Designing a minibinder against a Rotaria F-box protein

The target, an F-box domain-containing protein from Rotaria (possibly just one domain of it): MEFSFVQLMDLPNEILMIILKKLDNVDVLYSLMDVNTRLNQIVHDSIFTNKITLMKPIDQTLIQPDLLLDRFCSQILPKIHHKIKWLKLESASMEHILLAGDYPNLCQLDIFIMHKKPVIHFSGKKSNFHSFNHPIIKKDINLYYIVNGIL

The starting binder, 75 residues long: MSLNELRNLIARAIESLQRAIPHMGGRPRRFEMKVARAAVEVAEAATRELRRRGDHREAGRRERELRRFRRFLAQ

Predicted complex (target, then binder):
């Protein structure tokens, strides 16, 4: 644990939660889950687990972006999937993410489809998951098409 | 949030930043930098509310402190 991390996390819980609420919930969960008992209780609050966005950063220069997704899916999602009400993900990662949990309380699923060429898909939500047998198939699903990184 | 709660939030955020930033200069972790920038943003919003409620002197002082932090963290 770095010294600067200790200083920033020393804030009273209420103030710390206000500050952390400004960050992406994935970043908060990834960095603070299981660090200690206090921080673990803070990040399990619904304000951090209700809405999860798992999309690659456009301006990120990560060497191993799949490794970060793998750790989140294996170590974090199993602990909080029941608390997620709104999940946003890229279609390329969908199977990996949905296999990490059951998502019994999911109300909204947003799937972002990244295309290198402009392709317009008109798809029935259920038919896109026909070969993927998961209970989430029966929920409302929104599809978003992203062309050439413009959105 | 009461006026005293706003003052306490601003004070605690600035104190935490003052203690943390000297240790961030070498190679701060990406998450700590994000938290520090978020802390400045929260304190700035609380300071704007403090000014709106009539405490112009403290709001002015805190605005100057927060501008210095913002410049440091913009790197």
């Amino acid at each position: 644990m770095e010294f600067s991390f200790v200083q920033l996390m020393d804030l009273p819980n209420e103030i710390l939660m206000i500050i952390l609420k400004k960050l992406d919930n994935v970043d908060v969960l990834y960095s603070l889950m299981d660090v200690n008992t206090r921080l673990n209780q803070i990040v399990h609050d619904s304000i951090f687990t209700n809405k999860i966005t798992l999309m690659k950063p456009i301006d990120q220069t990560l060497i191993q972006p799949d490794l970060l997704l793998d750790r989140f899916c294996s170590q974090i999602l199993p602990k909080i999937h029941h608390k997620i009400k709104w999940l946003k993900l890229e279609s390329a990662s969908m199977e990996h993410i949905l296999l990490a949990g059951d998502y019994p309380n999911l109300c909204q699923l947003d799937i972002f489809i990244m295309h290198k060429k402009p392709v317009i898909h008109f798809s029935g939500k259920k038919s896109n998951f026909h070969s993927f047998n998961h209970p989430i198939i029966k929920k409302d699903i929104n599809l978003y098409y992203i062309v050439n990184g413009i959105l | 949030m009461s006026l005293n709660e706003l003052r306490n939030l601003i004070a605690r955020a600035i104190e935490s930043l003052q203690r943390a930033i000297p240790h961030m200069g070498g190679r701060p972790r990406r998450f700590e930098m994000k938290v520090a920038r978020a802390a400045v943003e929260v304190a700035e919003a609380a300071t704007r509310e403090l000014r709106r409620r009539g405490d112009h002197r403290e709001a002015g002082r805190r605005e100057r402190e927060l501008r210095r932090f913002r410049r440091f963290l913009a790197q």

The site is a mostly helical stretch near the target's N-terminus, where greasy residues such as Phe5, Leu8, Ile19 and Leu23 lie among charged ones such as Lys22 and Asp27. The binder meets it with two helices. All structures and binding effects here are computed, and none is an observation. Each design is compared with the parent, the best design up to that point.

Design 1. Applied to this binder, Glu32 to Gln and Val35 to Pro are predicted to be highly detrimental to binding. In the parent, Glu32 rests on the target's Phe5 and Leu8, and Val35 on its Leu8 and Met9. The variant has no reliable pose. Proline tends to break helices, making it the likelier culprit.

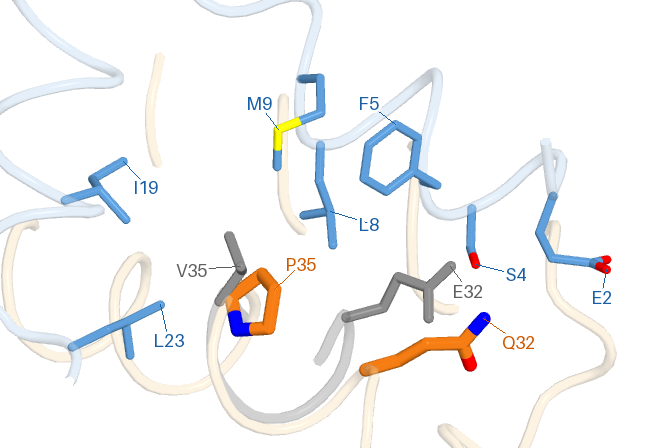
Val35 to Pro and Glu32 to Gln, laid onto the parent's pose near target Phe5, Leu8 and Met9, with old side chains gray, new ones orange and target residues blue. Here and below, any dashes link polar atoms that lie close in one sampled model; only those that persist from model to model count as bonds in the text.

Design 2. After Arg30 to Met and Ala38 to Asp, the predicted affinity is much lower. Arg30 only grazes the target's Leu62, while Ala38 sits against its Lys22 and Leu23. No convincing complex emerges, perhaps because a carboxylate is costly to bury in that close fit.

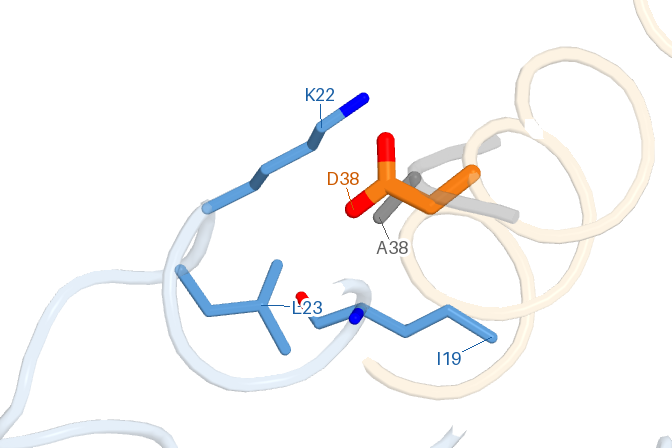
Ala38 to Asp, with target Ile19, Lys22 and Leu23.

Design 3. What Lys34 to Leu and Val42 to Leu do, in the prediction, is sharply reduce binding. Leucine cannot keep Lys34's salt bridge to the target's Asp27, and it differs in shape from the valine nestled against target Ile18, Ile19 and Lys22. Either change could explain why the pose becomes uncertain.

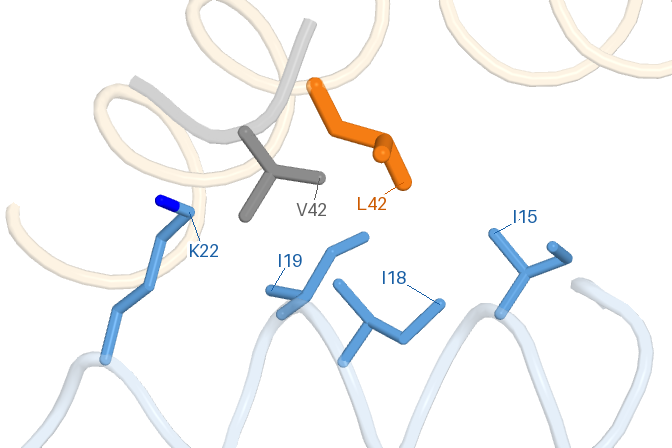
Val42 to Leu, with target Ile15, Ile18, Ile19 and Lys22.

Design 4. Phe31 to Leu and Glu32 to Asp: likely a far poorer binder than the parent. Phe31 lies among the target's Phe5, Leu23, Asp27, Val28, Ser31 and Leu32. Leucine is greasy too, but may not fill the space of a flat ring, and aspartate is a poor helix former. The variant finds no dependable placement.

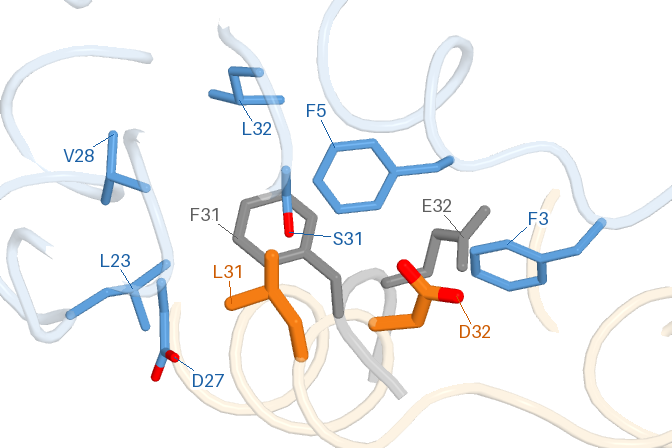
Phe31 to Leu and Glu32 to Asp, with target Phe5, Leu23, Val28 and Leu32.

Design 5. Due to Phe31 to Arg and Glu32 to Asn, the modelled interaction is severely undermined. Again the pose is unresolved. Arginine would bring a charge into the largely hydrophobic surroundings of the ring, which is probably expensive.

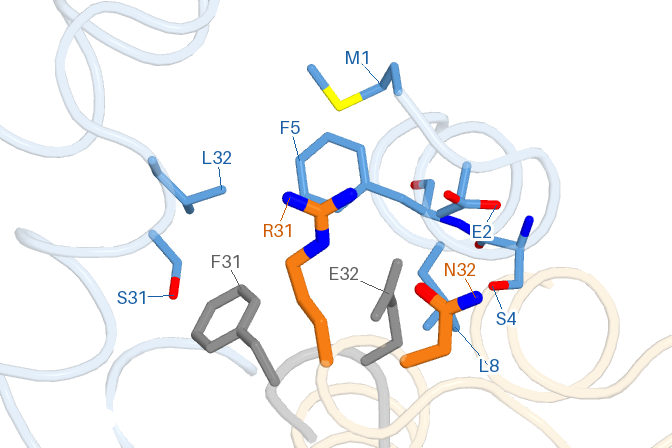
Phe31 to Arg and Glu32 to Asn, laid onto the parent's pose near target Phe5, Leu8 and Leu32.

Design 6. Arg19 to Leu and Val35 to Asn are predicted to be very harmful to binding. The first removes the side chain that hydrogen-bonds to the target's Gln7, and the second offers a polar amide to its greasy Leu8 and Met9. With no trustworthy pose, the two effects cannot be separated.

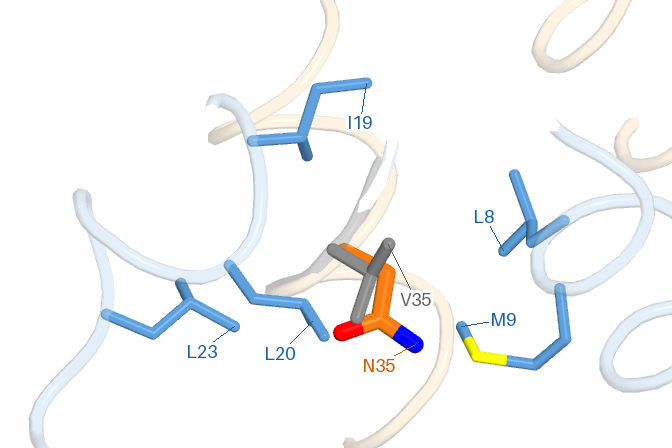
Val35 to Asn, laid onto the parent's pose near target Leu8, Met9 and Ile19.

Design 7. After Phe31 to Met and Glu32 to Lys, the computed affinity is far lower, and the binder has no clear position. Flexible methionine may be a poor stand-in for the ring against target Leu23 and Val28. However, every Phe31 replacement so far has come with a change at 32, here a charge reversal.

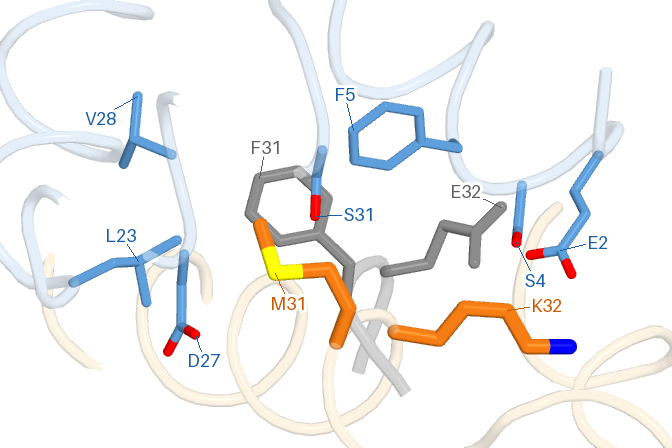
Phe31 to Met and Glu32 to Lys, with target Phe5, Leu23, Asp27 and Val28.

Design 8. Ser16 to Leu and Val42 to Phe are expected, basically, to reduce binding. Leu16 reaches the target's Leu8 but gives up serine's hydrogen bond to the backbone of Gln7. Phe42 touches target Ile15 and Ile18 while leaving Ile19 and Lys22, and the binder's Val35 loses its partners. The added bulk seems to disturb how the second helix sits.

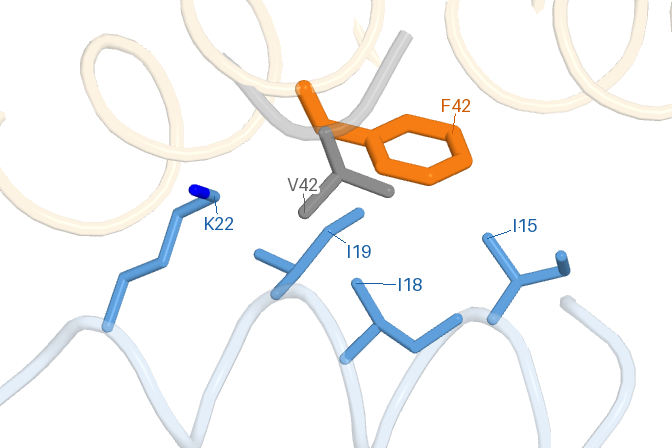
Val42 to Phe, with target Ile15, Ile18, Ile19 and Lys22.

Design 9. Leu9 to Lys and Pro28 to Arg: likely a better binder than the parent. The pose shifts. Position 9 goes from brushing the target's Ile15 and Ile18 to brushing its Asp10 and Leu11, and Arg28 meets its Phe3, where proline had no steady partner. The binder's Met1 gains target Pro12, and its Leu6 and Ile10 gain Ile15, while Arg12, Ser16 and Ala20 each give up some packing. The benefit may come from this reseating as a whole. This design becomes the parent.

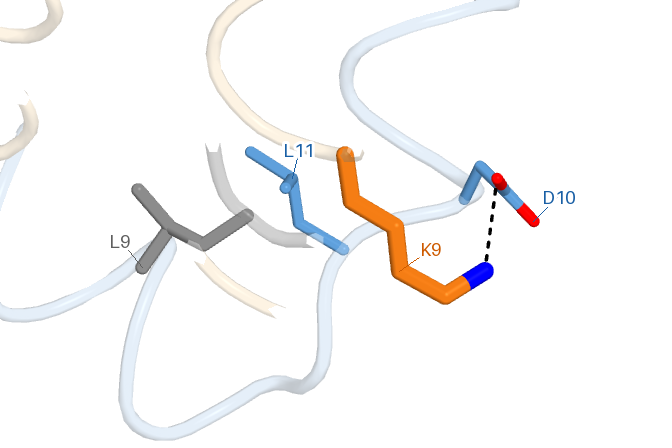
Leu9 to Lys, with the old binder laid onto the new pose near target Asp10 and Leu11.

Design 10. With Met1 to Tyr and Leu6 to Ile, the predicted interaction is essentially undisturbed. Tyr1 still lies on the target's Pro12 and Ile6 on its Ile15, suggesting that this edge accepts different hydrophobic shapes. The parent stays.

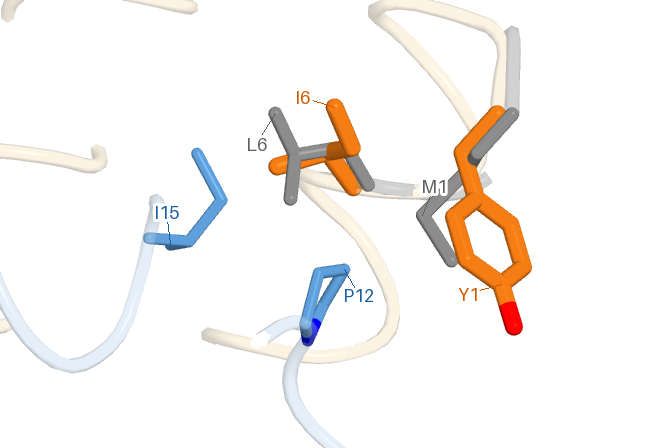
Met1 to Tyr and Leu6 to Ile, with target Pro12 and Ile15.

Design 11. Applied to this binder, Ile10 to Val and Arg27 to Gly are predicted to be strongly detrimental. Val10 no longer holds the target's Ile15, and Gly27 loses arginine's contact with its Tyr30. The pose moves, restoring some of the starting design's packing but pulling the binder's Met1 and Leu6 away. Losing both supports together may undo the new seating.

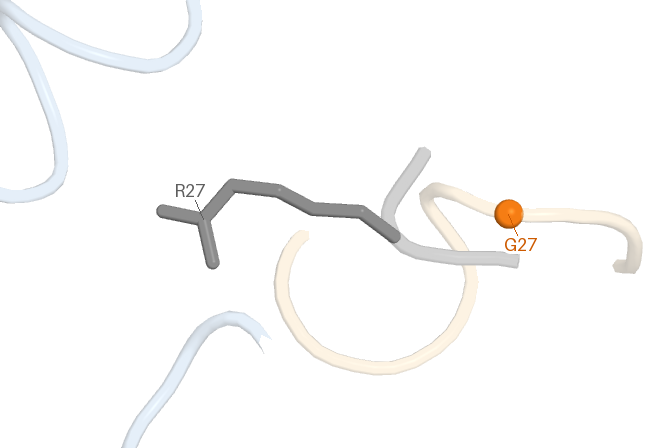
Arg27 to Gly, with the old binder laid onto the new pose and no target residue near enough to draw.

Design 12. After Arg30 to Asp and Glu32 to Trp, the predicted affinity is higher. Asp30 gives up a salt bridge to the target's Asp59. Position 32 trades a hydrogen bond to target Ser4 for packing against Phe5, Leu8 and Leu32, and the binder's Leu6 picks up target Pro12. A broad ring covering greasy surface is the plausible gain, though it is not tested alone. Both changes pass into the new parent.

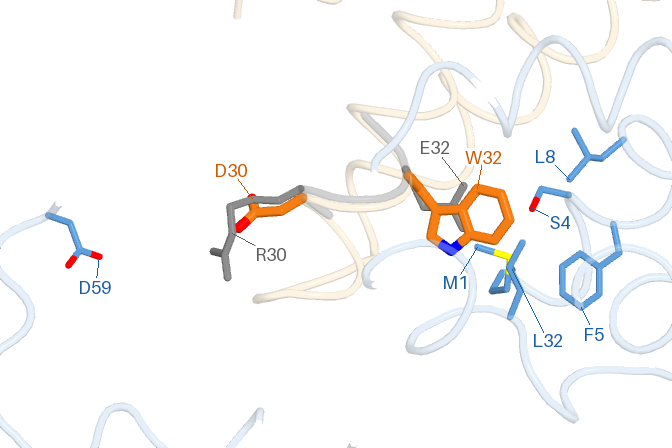
Glu32 to Trp and Arg30 to Asp, with target Ser4, Phe5, Leu8, Leu32 and Asp59.

Design 13. What Lys9 to Ile and Ala38 to Trp do is reduce predicted binding. In this parent Lys9 forms a salt bridge with the target's Asp10, which Ile9 replaces with simple packing. Trp38 keeps alanine's partners, target Ile19 and Lys22, but the binder's Ala39 loses Ile19 and its Glu41 loses a salt bridge to Lys22. The large ring may wedge its neighbours away.

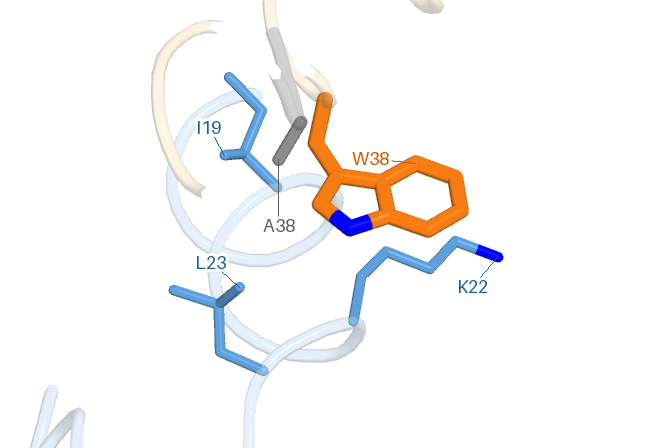
Ala38 to Trp, with target Ile19, Lys22 and Leu23.

Design 14. Ala20 to Glu and Arg27 to Gly: likely on par with the parent, which is kept. Glu20 still touches the target's Phe3, and the binder's Ala13 gains its Gln7, while Gly27 lets go of its Tyr30 and Leu68. Arg27 therefore looks dispensable in this setting, and glycine alone may not explain design 11.

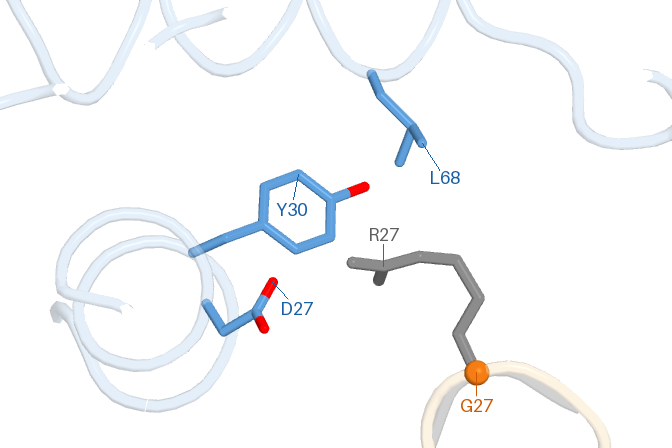
Arg27 to Gly, with target Asp27, Tyr30 and Leu68.

Design 15. Due to Phe31 to Arg and Glu41 to Tyr, the computed interaction is badly undermined, leaving no credible pose. The ring against target Leu23, Val28 and Leu32 is gone, as is the acid paired with its Lys22. Position 32 is untouched this time, which strengthens the case that Phe31 matters.

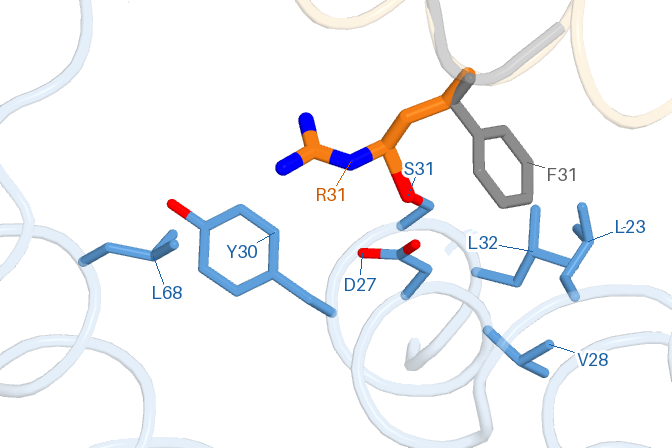
Phe31 to Arg, with target Leu23, Asp27, Val28, Ser31 and Leu32.

Design 16. Lys9 to Asn and Arg12 to Glu are predicted to be detrimental to binding. Asn9 loses the salt bridge to the target's Asp10 and only skims Leu11 and Pro12. Glu12 drops arginine's faint touch on target Gln7, and the binder's Ala13 leaves Leu8. Making this face more negative may suit the target's Asp10 poorly.

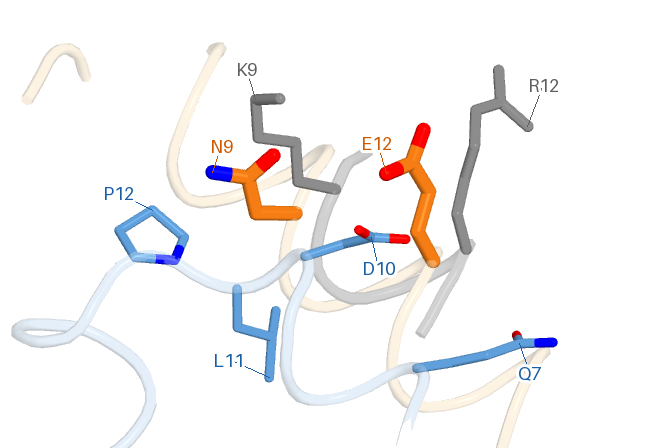
Lys9 to Asn and Arg12 to Glu, with target Gln7, Asp10, Leu11 and Pro12.

Design 17. After Ile10 to Gln and Ser16 to His, the predicted affinity is about the same, so the parent stands. Position 10 moves from the target's Ile15 to its Leu11. His16 keeps target Gln7, adds Phe3 and hydrogen-bonds to the backbone of Ser4. These gains may offset the loss of the binder's Lys9 salt bridge and Ala13 packing.

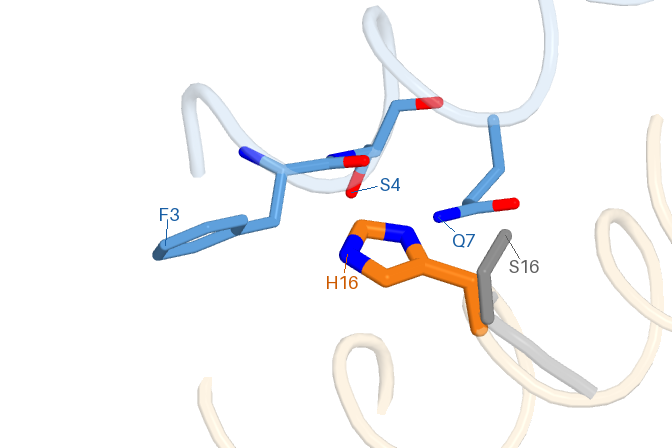
Ser16 to His, with target Phe3, Ser4 and Gln7.

Design 18. Lys34 to Glu and Val42 to Ala, according to the prediction, reduce binding. Glu34 still touches the target's Leu23, but puts a like charge where lysine paired with its Asp27. Ala42 scarcely reaches target Ile19 and loses Lys22. Both changes plausibly cost something.

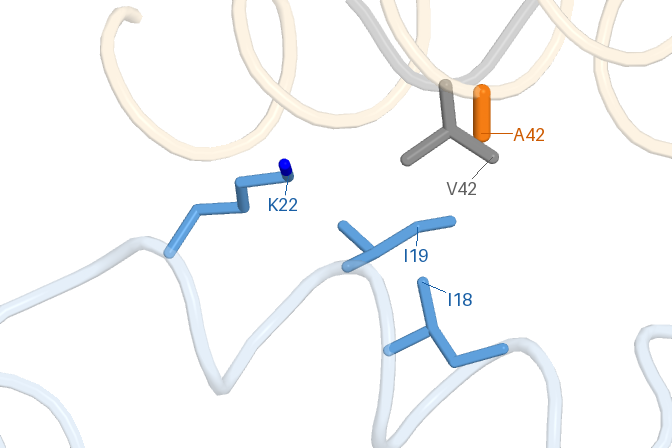
Val42 to Ala, with target Ile18, Ile19 and Lys22.

Design 19. Leu17 to Ala and Trp32 to Ile: likely level with the parent, which is retained. Ile32 touches the target's Val6 instead of Phe5, Leu8 and Leu32. Ala17, where leucine only grazed target Ser4, now meets Leu8, as does the binder's Val35. Lys9 trades its salt bridge for packing on target Leu11 and Pro12, and Met1 leaves Pro12. Other hydrophobic contacts can apparently make up for tryptophan's.

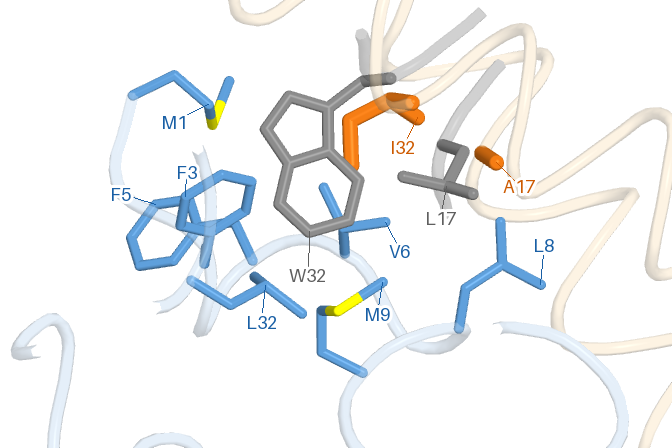
Trp32 to Ile and Leu17 to Ala, with target Phe5, Val6, Leu8 and Leu32.

The best overall is design 12, which carries Leu9 to Lys, Pro28 to Arg, Arg30 to Asp and Glu32 to Trp. It is predicted to bind far better than the starting binder, with a confidently modelled interface.

Its sequence: MSLNELRNKIARAIESLQRAIPHMGGRRRDFWMKVARAAVEVAEAATRELRRRGDHREAGRRERELRRFRRFLAQ

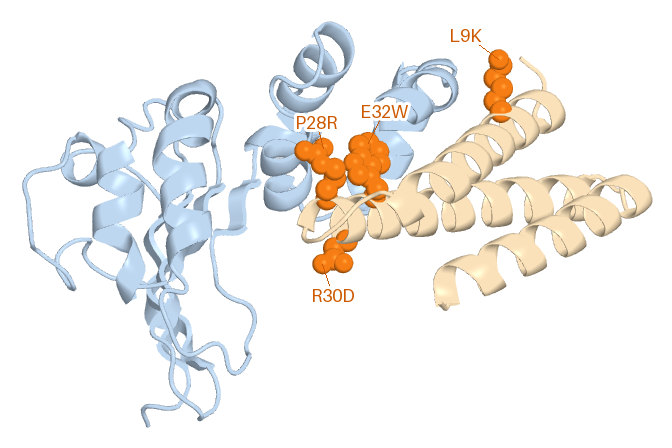
The final complex, with the target pale blue, the binder pale orange and side chains that differ from the start as orange spheres.

So what does this target want? Changes came in pairs, so each preference is an inference. The predictions most consistently favor phenylalanine at binder position 31, against the target's Leu23, Val28 and Leu32, with a hydrophobic neighbour at 32 near its Phe5 and Leu8. Along target Ile19 and Lys22 they favor a compact face, with alanine at 38 and valine at 42, where both larger and smaller replacements appear in poorer designs.

Around this core, they favor matched charges: binder Lys34 with target Asp27, Glu41 with Lys22 and, less strictly, Lys9 with Asp10. Hydrophobic residues at binder positions 1, 6 and 10 cover the target's Pro12 and Ile15, with some freedom of choice. The predictions argue against replacing the ring at 31, putting proline or asparagine at 35, placing an acid or a bulky ring at 38, and giving up the positive charge at 34.